# Mutating a minibinder against ribosome-binding factor A

The target is ribosome-binding factor A from Psychromicrobium.

Target sequence: MVDPARAARLAQRIKVIVAEALRKQVKEPGVENITLTEARVTNDLQHATLYYTIFGDEEAKAEATASLEKSRGILRREVGKNLTIRLTPTLEFIADEIPETATHLEELIREAKVRDAELAAQASQATFAGEADPYKKHEEDEEEA

Starting binder sequence: SYLDQIVDRYENAFDNLEDYLAGSPSLKQSEILLKNTRKALKIFEKRAKQSFSAQMHRVNRRFKRVVRKVERKVEELKNQ

Predicted structure:
Amino acid sequence: MVDPARAARLAQRIKVIVAEALRKQVKEPGVENITLTEARVTNDLQHATLYYTIFGDEEAKAEATASLEKSRGILRREVGKNLTIRLTPTLEFIADEIPETATHLEELIREAKVRDAELAAQASQATFAGEADPYKKHEEDEEEA
Amino acid sequence: SYLDQIVDRYENAFDNLEDYLAGSPSLKQSEILLKNTRKALKIFEKRAKQSFSAQMHRVNRRFKRVVRKVERKVEELKNQ
Repeated sequence: MVDPARAARLAQRIKVIVAEALRKQVKEPGVENITLTEARVTNDLQHATLYYTIFGDEEAKAEATASLEKSRGILRREVGKNLTIRLTPTLEFIADEIPETATHLEELIREAKVRDAELAAQASQATFAGEADPYKKHEEDEEEA
Repeated sequence: SYLDQIVDRYENAFDNLEDYLAGSPSLKQSEILLKNTRKALKIFEKRAKQSFSAQMHRVNRRFKRVVRKVERKVEELKNQ
């Protein structure tokens, strides 16, 4: 029976090893902008997934992503060196969508507030312009009465 | 830490969303929020299932509650 706690412990160790290797051993451009956010390992302990974020614009993200994928073999070797297990897990890298999703959520809320404020301002401005125009109309109506 | 920072971002976003809903939200913007918060919840929920972090699971539970609040607000506004 596979123990999820063992998979979790191995995942944490792999995360630490890979983060250290990215900082000290990988010499590809942009890897200094990579942060590993989480790691998981399959219950059979054969496949590791490393979630990451990249600080920077889209060009920096593309550069660091390419460098990370190019470094996969070196990183797997470092994991193998630092673990005392029979088989070194494969490494897969997945961009962590959670920070981007947080940004999107923050923007959605901000935009909703701005849009509602714009609609209120437009209605008030149209009403005010209508009052300036009904300022003529109001004077006309009041005078007729 | 990264996890603490991301948790704080989501918690703050949820607070802001709840404040917006408590004000005078328009139906149009509430519907846009509902559609997109449902998408965001799907992404978060999938990621949280793959996480060993109790903080991530806690945020996911609150996220579900917040989406239900958006749903209720939209239905409330449609019935006006």

All structures and binding effects here are model predictions, and experiments might show something different.

## 1. I6T and L17V

Each variant is compared with the parent, the best design so far, initially the starting binder. In binder helix 1, I6 rests against target I98 and P99, and L17 against target I109.

Predicted affinity is essentially unchanged, so the parent stays. T6 keeps I98 but loses P99, while V17 still reaches I109. Both positions seem to tolerate a smaller side chain that retains some nonpolar surface.

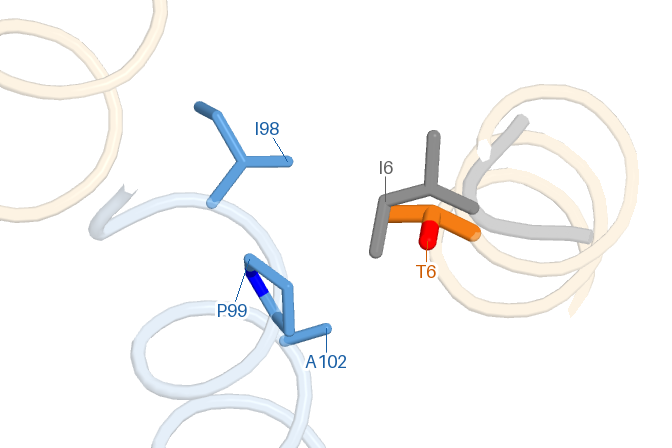
I6T beside target I98, P99 and A102, with the old side chain gray, the new one orange and target residues blue. Dashes in these pictures mark polar contacts in a single prediction; a bond that most other predictions lack is treated as absent in the text.

## 2. Q29V and F52I

Binder Q29, in helix 2, lies against target A112, R115 and D116. Binder F52, in a loop, touches target A8 and hydrogen-bonds to E38 through its backbone.

The pair leaves predicted affinity about level and is not kept. V29 meets the same neighbors, and I52 loses A8 but retains the backbone bond. Neither the glutamine amide nor the aromatic ring appears essential.

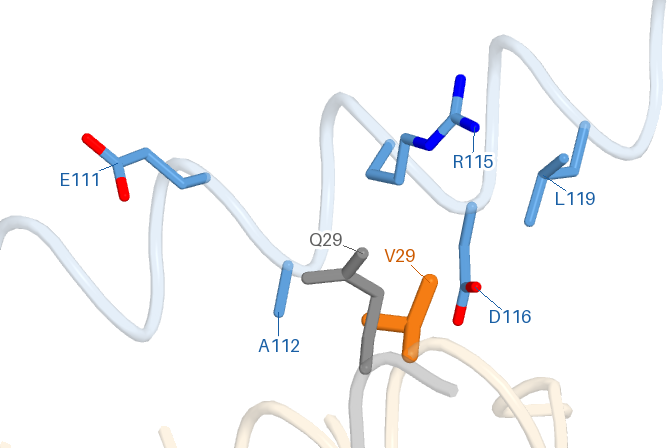
Q29V with target A112, R115 and D116.

## 3. R9N and L33F

Binder R9, in helix 1, hydrogen-bonds to target T103 and forms a salt bridge with E106. Binder L33, in helix 2, sits against target L108, I109 and A112.

Predicted affinity decreases, and the parent stands. F33 keeps the leucine's partners, but short, neutral N9 only grazes target A102 and E106. Losing the arginine's polar bonds is a likely cause, although binder A13 and F14 also leave target L105, and the larger F33 could contribute.

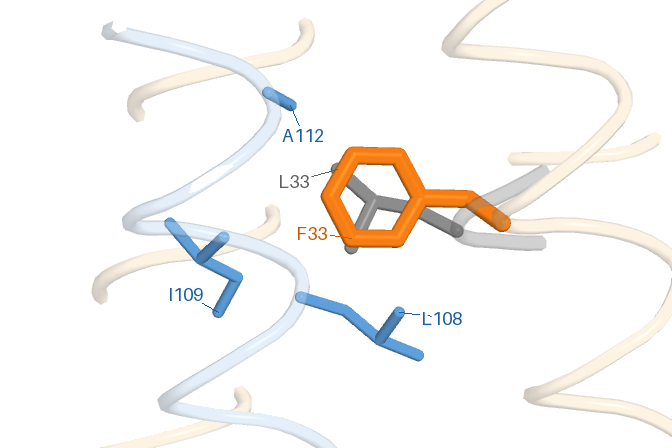
L33F with target L108, I109 and A112.

## 4. L17R and R47K

Binder L17 covers target I109. Binder R47, in helix 2, forms salt bridges with target E38 and D96 while leaning on Y51 and I98.

A large decrease in predicted affinity rules this variant out. The binder adopts a different pose, with R17 making no stable target contact and K47 now beside target I109. A charge may suit the nonpolar site at 17 poorly, and lysine may not reproduce arginine's broad hydrogen-bonding head at 47. The two effects cannot be separated.

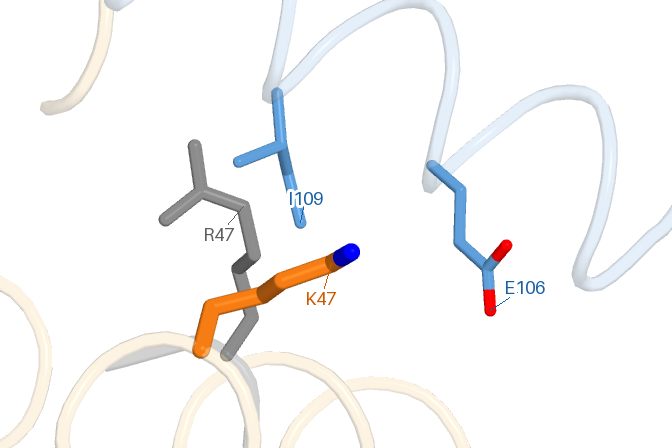
R47K with target E106 and I109, the old binder superimposed on the new pose.

## 5. I43S and S51R

Binder I43, in helix 2, contacts target E97, and the binder's loop residue S51 hydrogen-bonds to target E38.

The variant is dropped because predicted affinity decreases. S43 hardly reaches the target. R51 gains salt bridges with target E38 and D96 but also sits near the positive R40, and binder F44 loses target I98. Charge repulsion and disturbed packing may outweigh the new bridges.

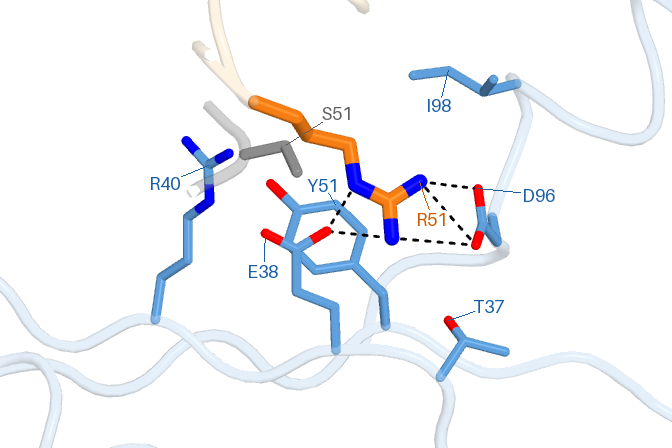
S51R among target E38, R40, Y51, D96 and I98.

## 6. N36Y and Q50I

In binder helix 2, N36 touches target L108 and Q50 hydrogen-bonds to target Y51.

Predicted affinity holds roughly steady, and neither mutation is retained. Y36 spreads across target T101, H104, L105 and L108, while I50 trades the hydrogen bond for nonpolar contact with Y51. The wider coverage may be offset by losses elsewhere, including binder F14's contact with target L105.

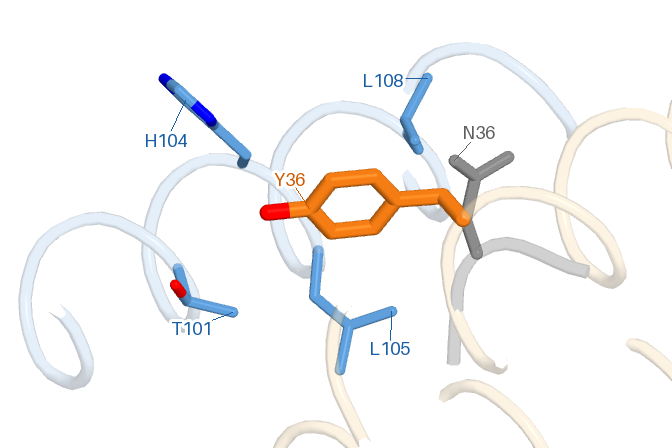
N36Y with target T101, H104, L105 and L108.

## 7. L17F and F63W

Binder L17 meets target I109, whereas binder F63, in helix 3, only brushes target L105.

There is no appreciable change in predicted affinity, so the parent remains. F17 spans target L105 and I109, and W63 reaches T101 and L105. Position 17 apparently accepts nonpolar residues from valine to phenylalanine, but the extra bulk here brings no evident reward.

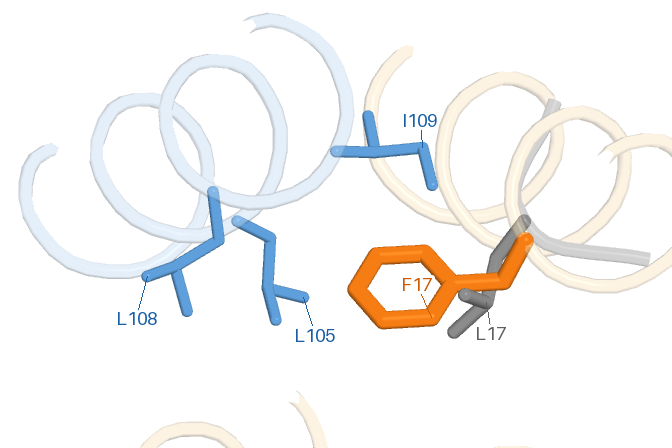
L17F with target L105, L108 and I109.

## 8. Y10N and S26N

Binder Y10, in helix 1, nestles among target I98, T101, A102 and L105 and hydrogen-bonds to the backbones of I98 and A102. The binder's loop residue S26 bonds to target D116 through both backbone and side chain.

This time predicted affinity decreases, and the pair is discarded. Both asparagines make only marginal contact. N10 is probably too short to replace a ring that combines packing with hydrogen bonding, though the lost bonds at 26 may matter too.

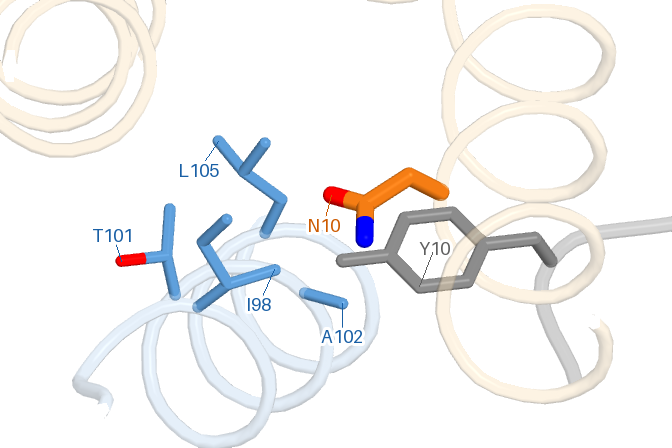
Y10N with target I98, T101, A102 and L105.

## 9. Y20F and L33A

Binder Y20, in helix 1, lies along target A112, K113 and D116, hydrogen-bonding to D116. Binder L33 contacts target L108, I109 and A112.

Predicted affinity stays about the same, as does the choice of parent. F20 keeps A112 and K113 without the hydrogen bond, and A33 merely skims L108. The tyrosine hydroxyl and the leucine's bulk both look dispensable.

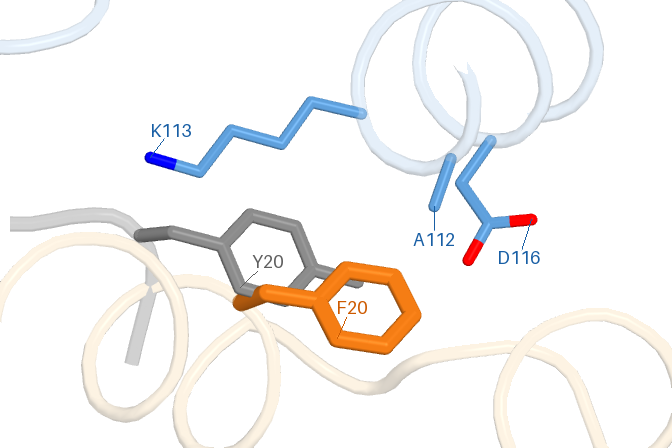
Y20F with target A112, K113 and D116.

## 10. L17N and F44M

Binder L17 sits against target I109, and binder F44, in helix 2, against target I98.

Predicted affinity decreases sharply, and the variant is set aside. N17 still touches I109 and adds a hydrogen bond to target K113, while M44 still touches I98. However, binder Y10 loses both its packing and its hydrogen bond with I98. A polar residue at 17 may be costly, or F44's ring may help organize the contacts around I98.

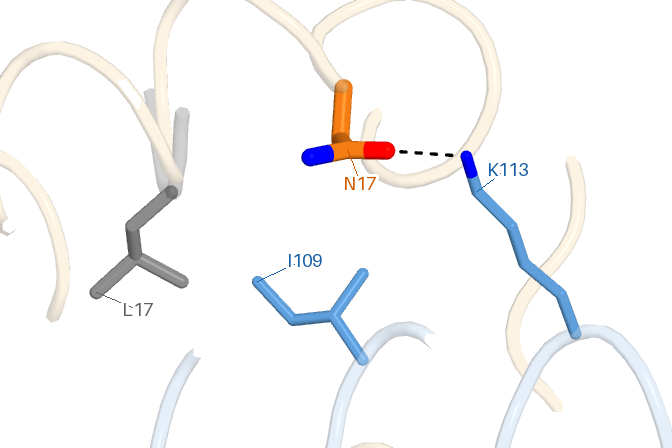
L17N with target I109 and K113, the old binder overlaid on the new pose.

## 11. A13L and I43N

Binder A13, in helix 1, touches target L105, and binder I43 touches target E97.

With predicted affinity little changed, the parent stays. L13 extends to target A102, E106 and I109 as well as L105, but binder F14 loses L105, so the gain may be partly an exchange. N43 nearly lets go of E97, suggesting that this contact matters little and that S51R was the likelier problem in variant 5.

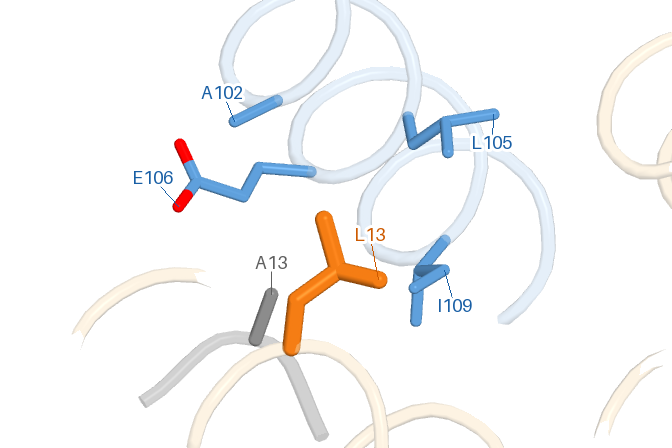
A13L with target A102, L105, E106 and I109.

## 12. I6L and L33R

Binder I6 contacts target I98 and P99, and binder L33 faces target L108, I109 and A112.

The result is a large decrease in predicted affinity, and neither mutation is kept. The binder cannot be placed reliably, so there are no new contacts to interpret. Since position 33 tolerates alanine, introducing a long, charged side chain at this nonpolar patch is a plausible cause. I6L may also contribute.

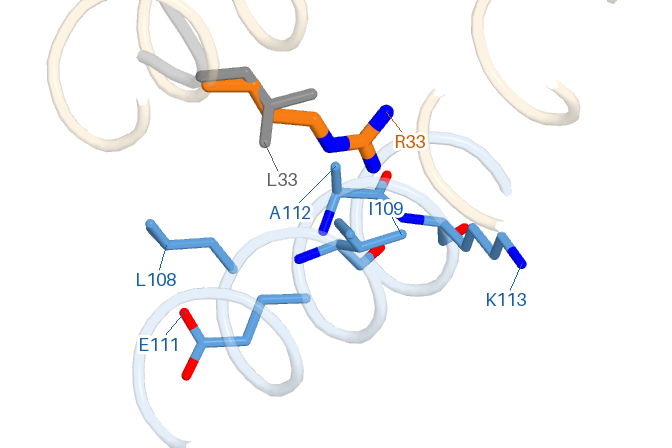
L33R near target L108, I109 and A112, the variant superimposed on the parent's pose.

## 13. Y20R and F44A

Binder Y20 covers target A112, K113 and D116, while binder F44 covers target I98.

Predicted affinity decreases steeply, leaving the parent in place. The modelled binding position is too uncertain to show contacts. Alanine removes most of the nonpolar surface at 44, and arginine at 20 could be repelled by target K113. Either might explain the result.

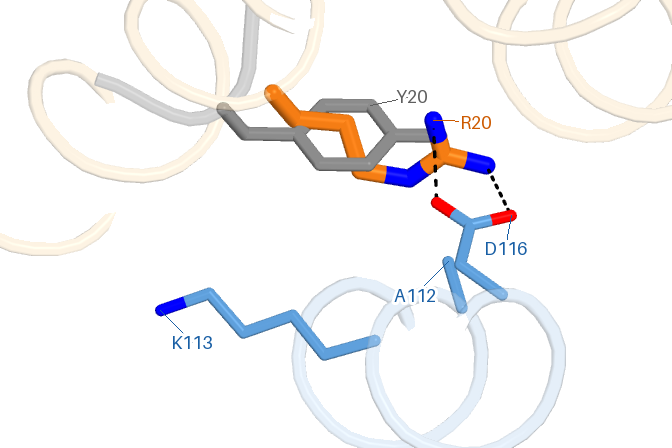
Y20R with target A112, K113 and D116.

## 14. S24N and F52D

Both positions lie in binder loops. S24 grazes target D116, and F52 contacts target A8, with its backbone bonded to E38.

Predicted affinity increases, and this variant becomes the parent. N24 remains marginal, but D52 forms a salt bridge with target R40, which also gains a hydrogen bond from the backbone of binder Q50. Because isoleucine at 52 brought no gain, charge pairing is the likely benefit, although F52D is not tested alone.

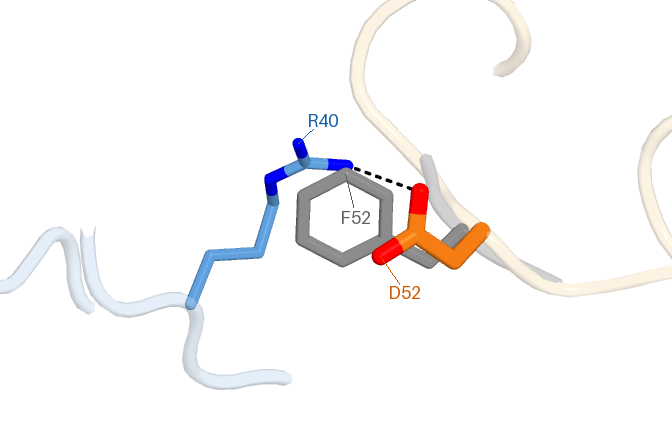
F52D with target R40, the old binder overlaid on the new pose.

## 15. R9K and K28E

In the new parent, binder R9 hydrogen-bonds to target T103 and the P99 backbone, and pairs with E106. Binder K28, in helix 2, sits near the like-charged target R115.

Predicted affinity decreases, so both mutations are dropped. K9 keeps T103 and touches A102 but loses the P99 bond and the salt bridge. E28 forms no bridge with R115 and only brushes target L119. Together with variant 3, this suggests that position 9 needs arginine's reach and branched head as well as its charge.

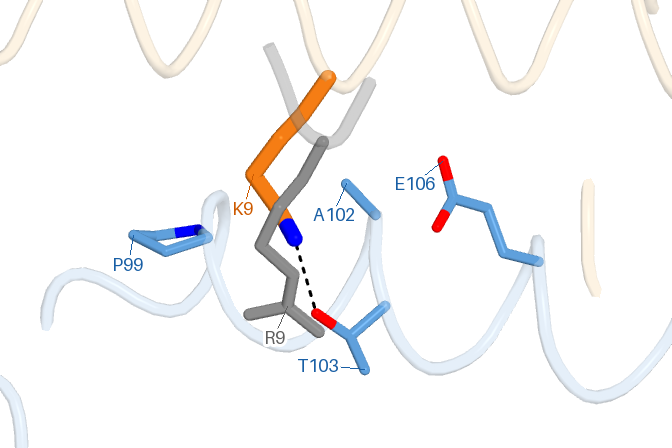
R9K with target P99, A102, T103 and E106.

## 16. Y2R and N16D

In binder helix 1, Y2 rests on target T37 and P99 and hydrogen-bonds to D96. N16 has only slight contact with target I109 and K113.

An increase in predicted affinity makes this the next parent. R2 lies across target strand residues T35 and T37 and hydrogen-bonds to T53, while D16 settles against I109. Binder F14 regains target L105, and the D52 backbone bonds to target E38. Better seating of helix 1 may explain the gain, but neither mutation can claim it alone.

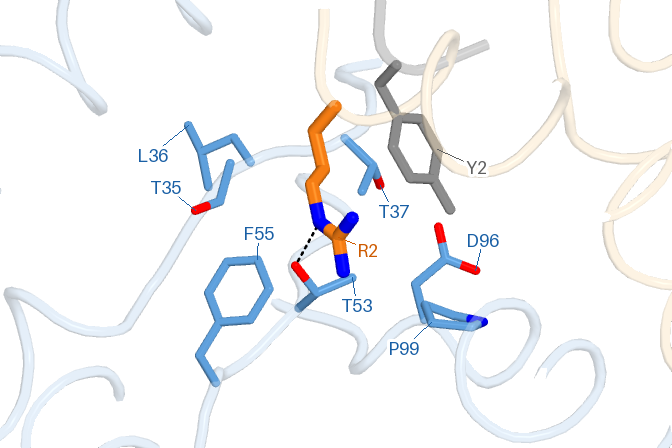
Y2R with target T35, T37, T53, D96 and P99.

## 17. F44N and S51K

Binder F44 contacts target I98, and binder S51 hydrogen-bonds to target E38.

Predicted affinity decreases greatly, and the parent is retained. The pose shifts: N44 hydrogen-bonds to target T101, K51 finds no lasting partner, and binder R2 loses its strand contacts. Every variant replacing F44 fares much worse, and both with a positive residue at 51 also lose ground, though each carries a second mutation.

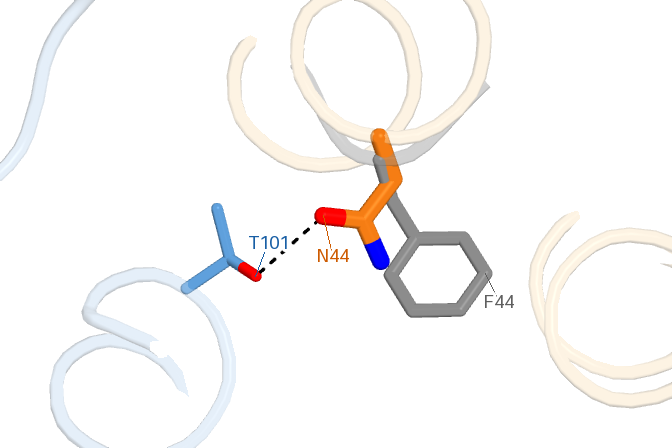
F44N with target T101, the old binder superimposed on the new pose.

## What this target wants from a binder

The best design is variant 16, carrying Y2R, N16D, S24N and F52D. Its modelled interface is confident, and its predicted affinity is far above that of the starting binder.

Final sequence: SRLDQIVDRYENAFDDLEDYLAGNPSLKQSEILLKNTRKALKIFEKRAKQSDSAQMHRVNRRFKRVVRKVERKVEELKNQ

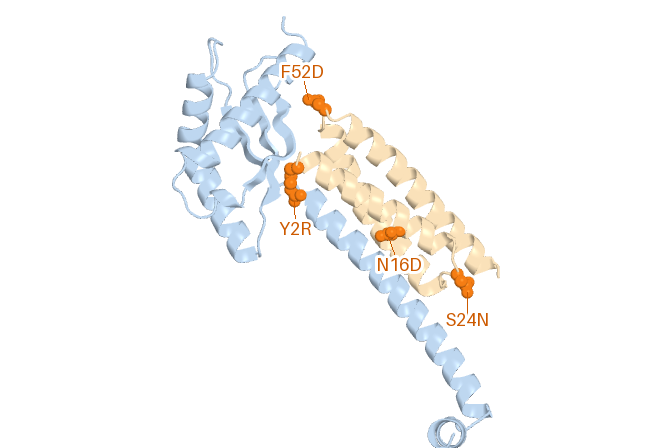
The final complex, with the target pale blue, the binder pale orange and side chains that differ from the start as orange spheres.

The predictions favor nonpolar cover along target I98, L105, L108 and I109. On the binder, that means keeping Y10 and F44 around I98, a hydrophobic residue at 17, and an uncharged one at 33, where even alanine serves. An aromatic ring at 20 suits target A112 and K113, with or without a hydroxyl.

Around this core, they favor specific polar partners: binder R9 for target T103 and E106, S26 for D116, R47 for E38 and D96, S51 for E38, and D52 for R40. Binder R2 against the target's strands, together with D16, is also favored.

The changes to avoid are polar or charged residues at binder position 17, arginine at 20 or 33, positive charge at 51, lysine in place of R9 or R47, and loss of the rings at 10 or 44. Added bulk at 13, 36 or 63 brings no clear predicted gain. Because the mutations come in pairs, each of these preferences remains an inference.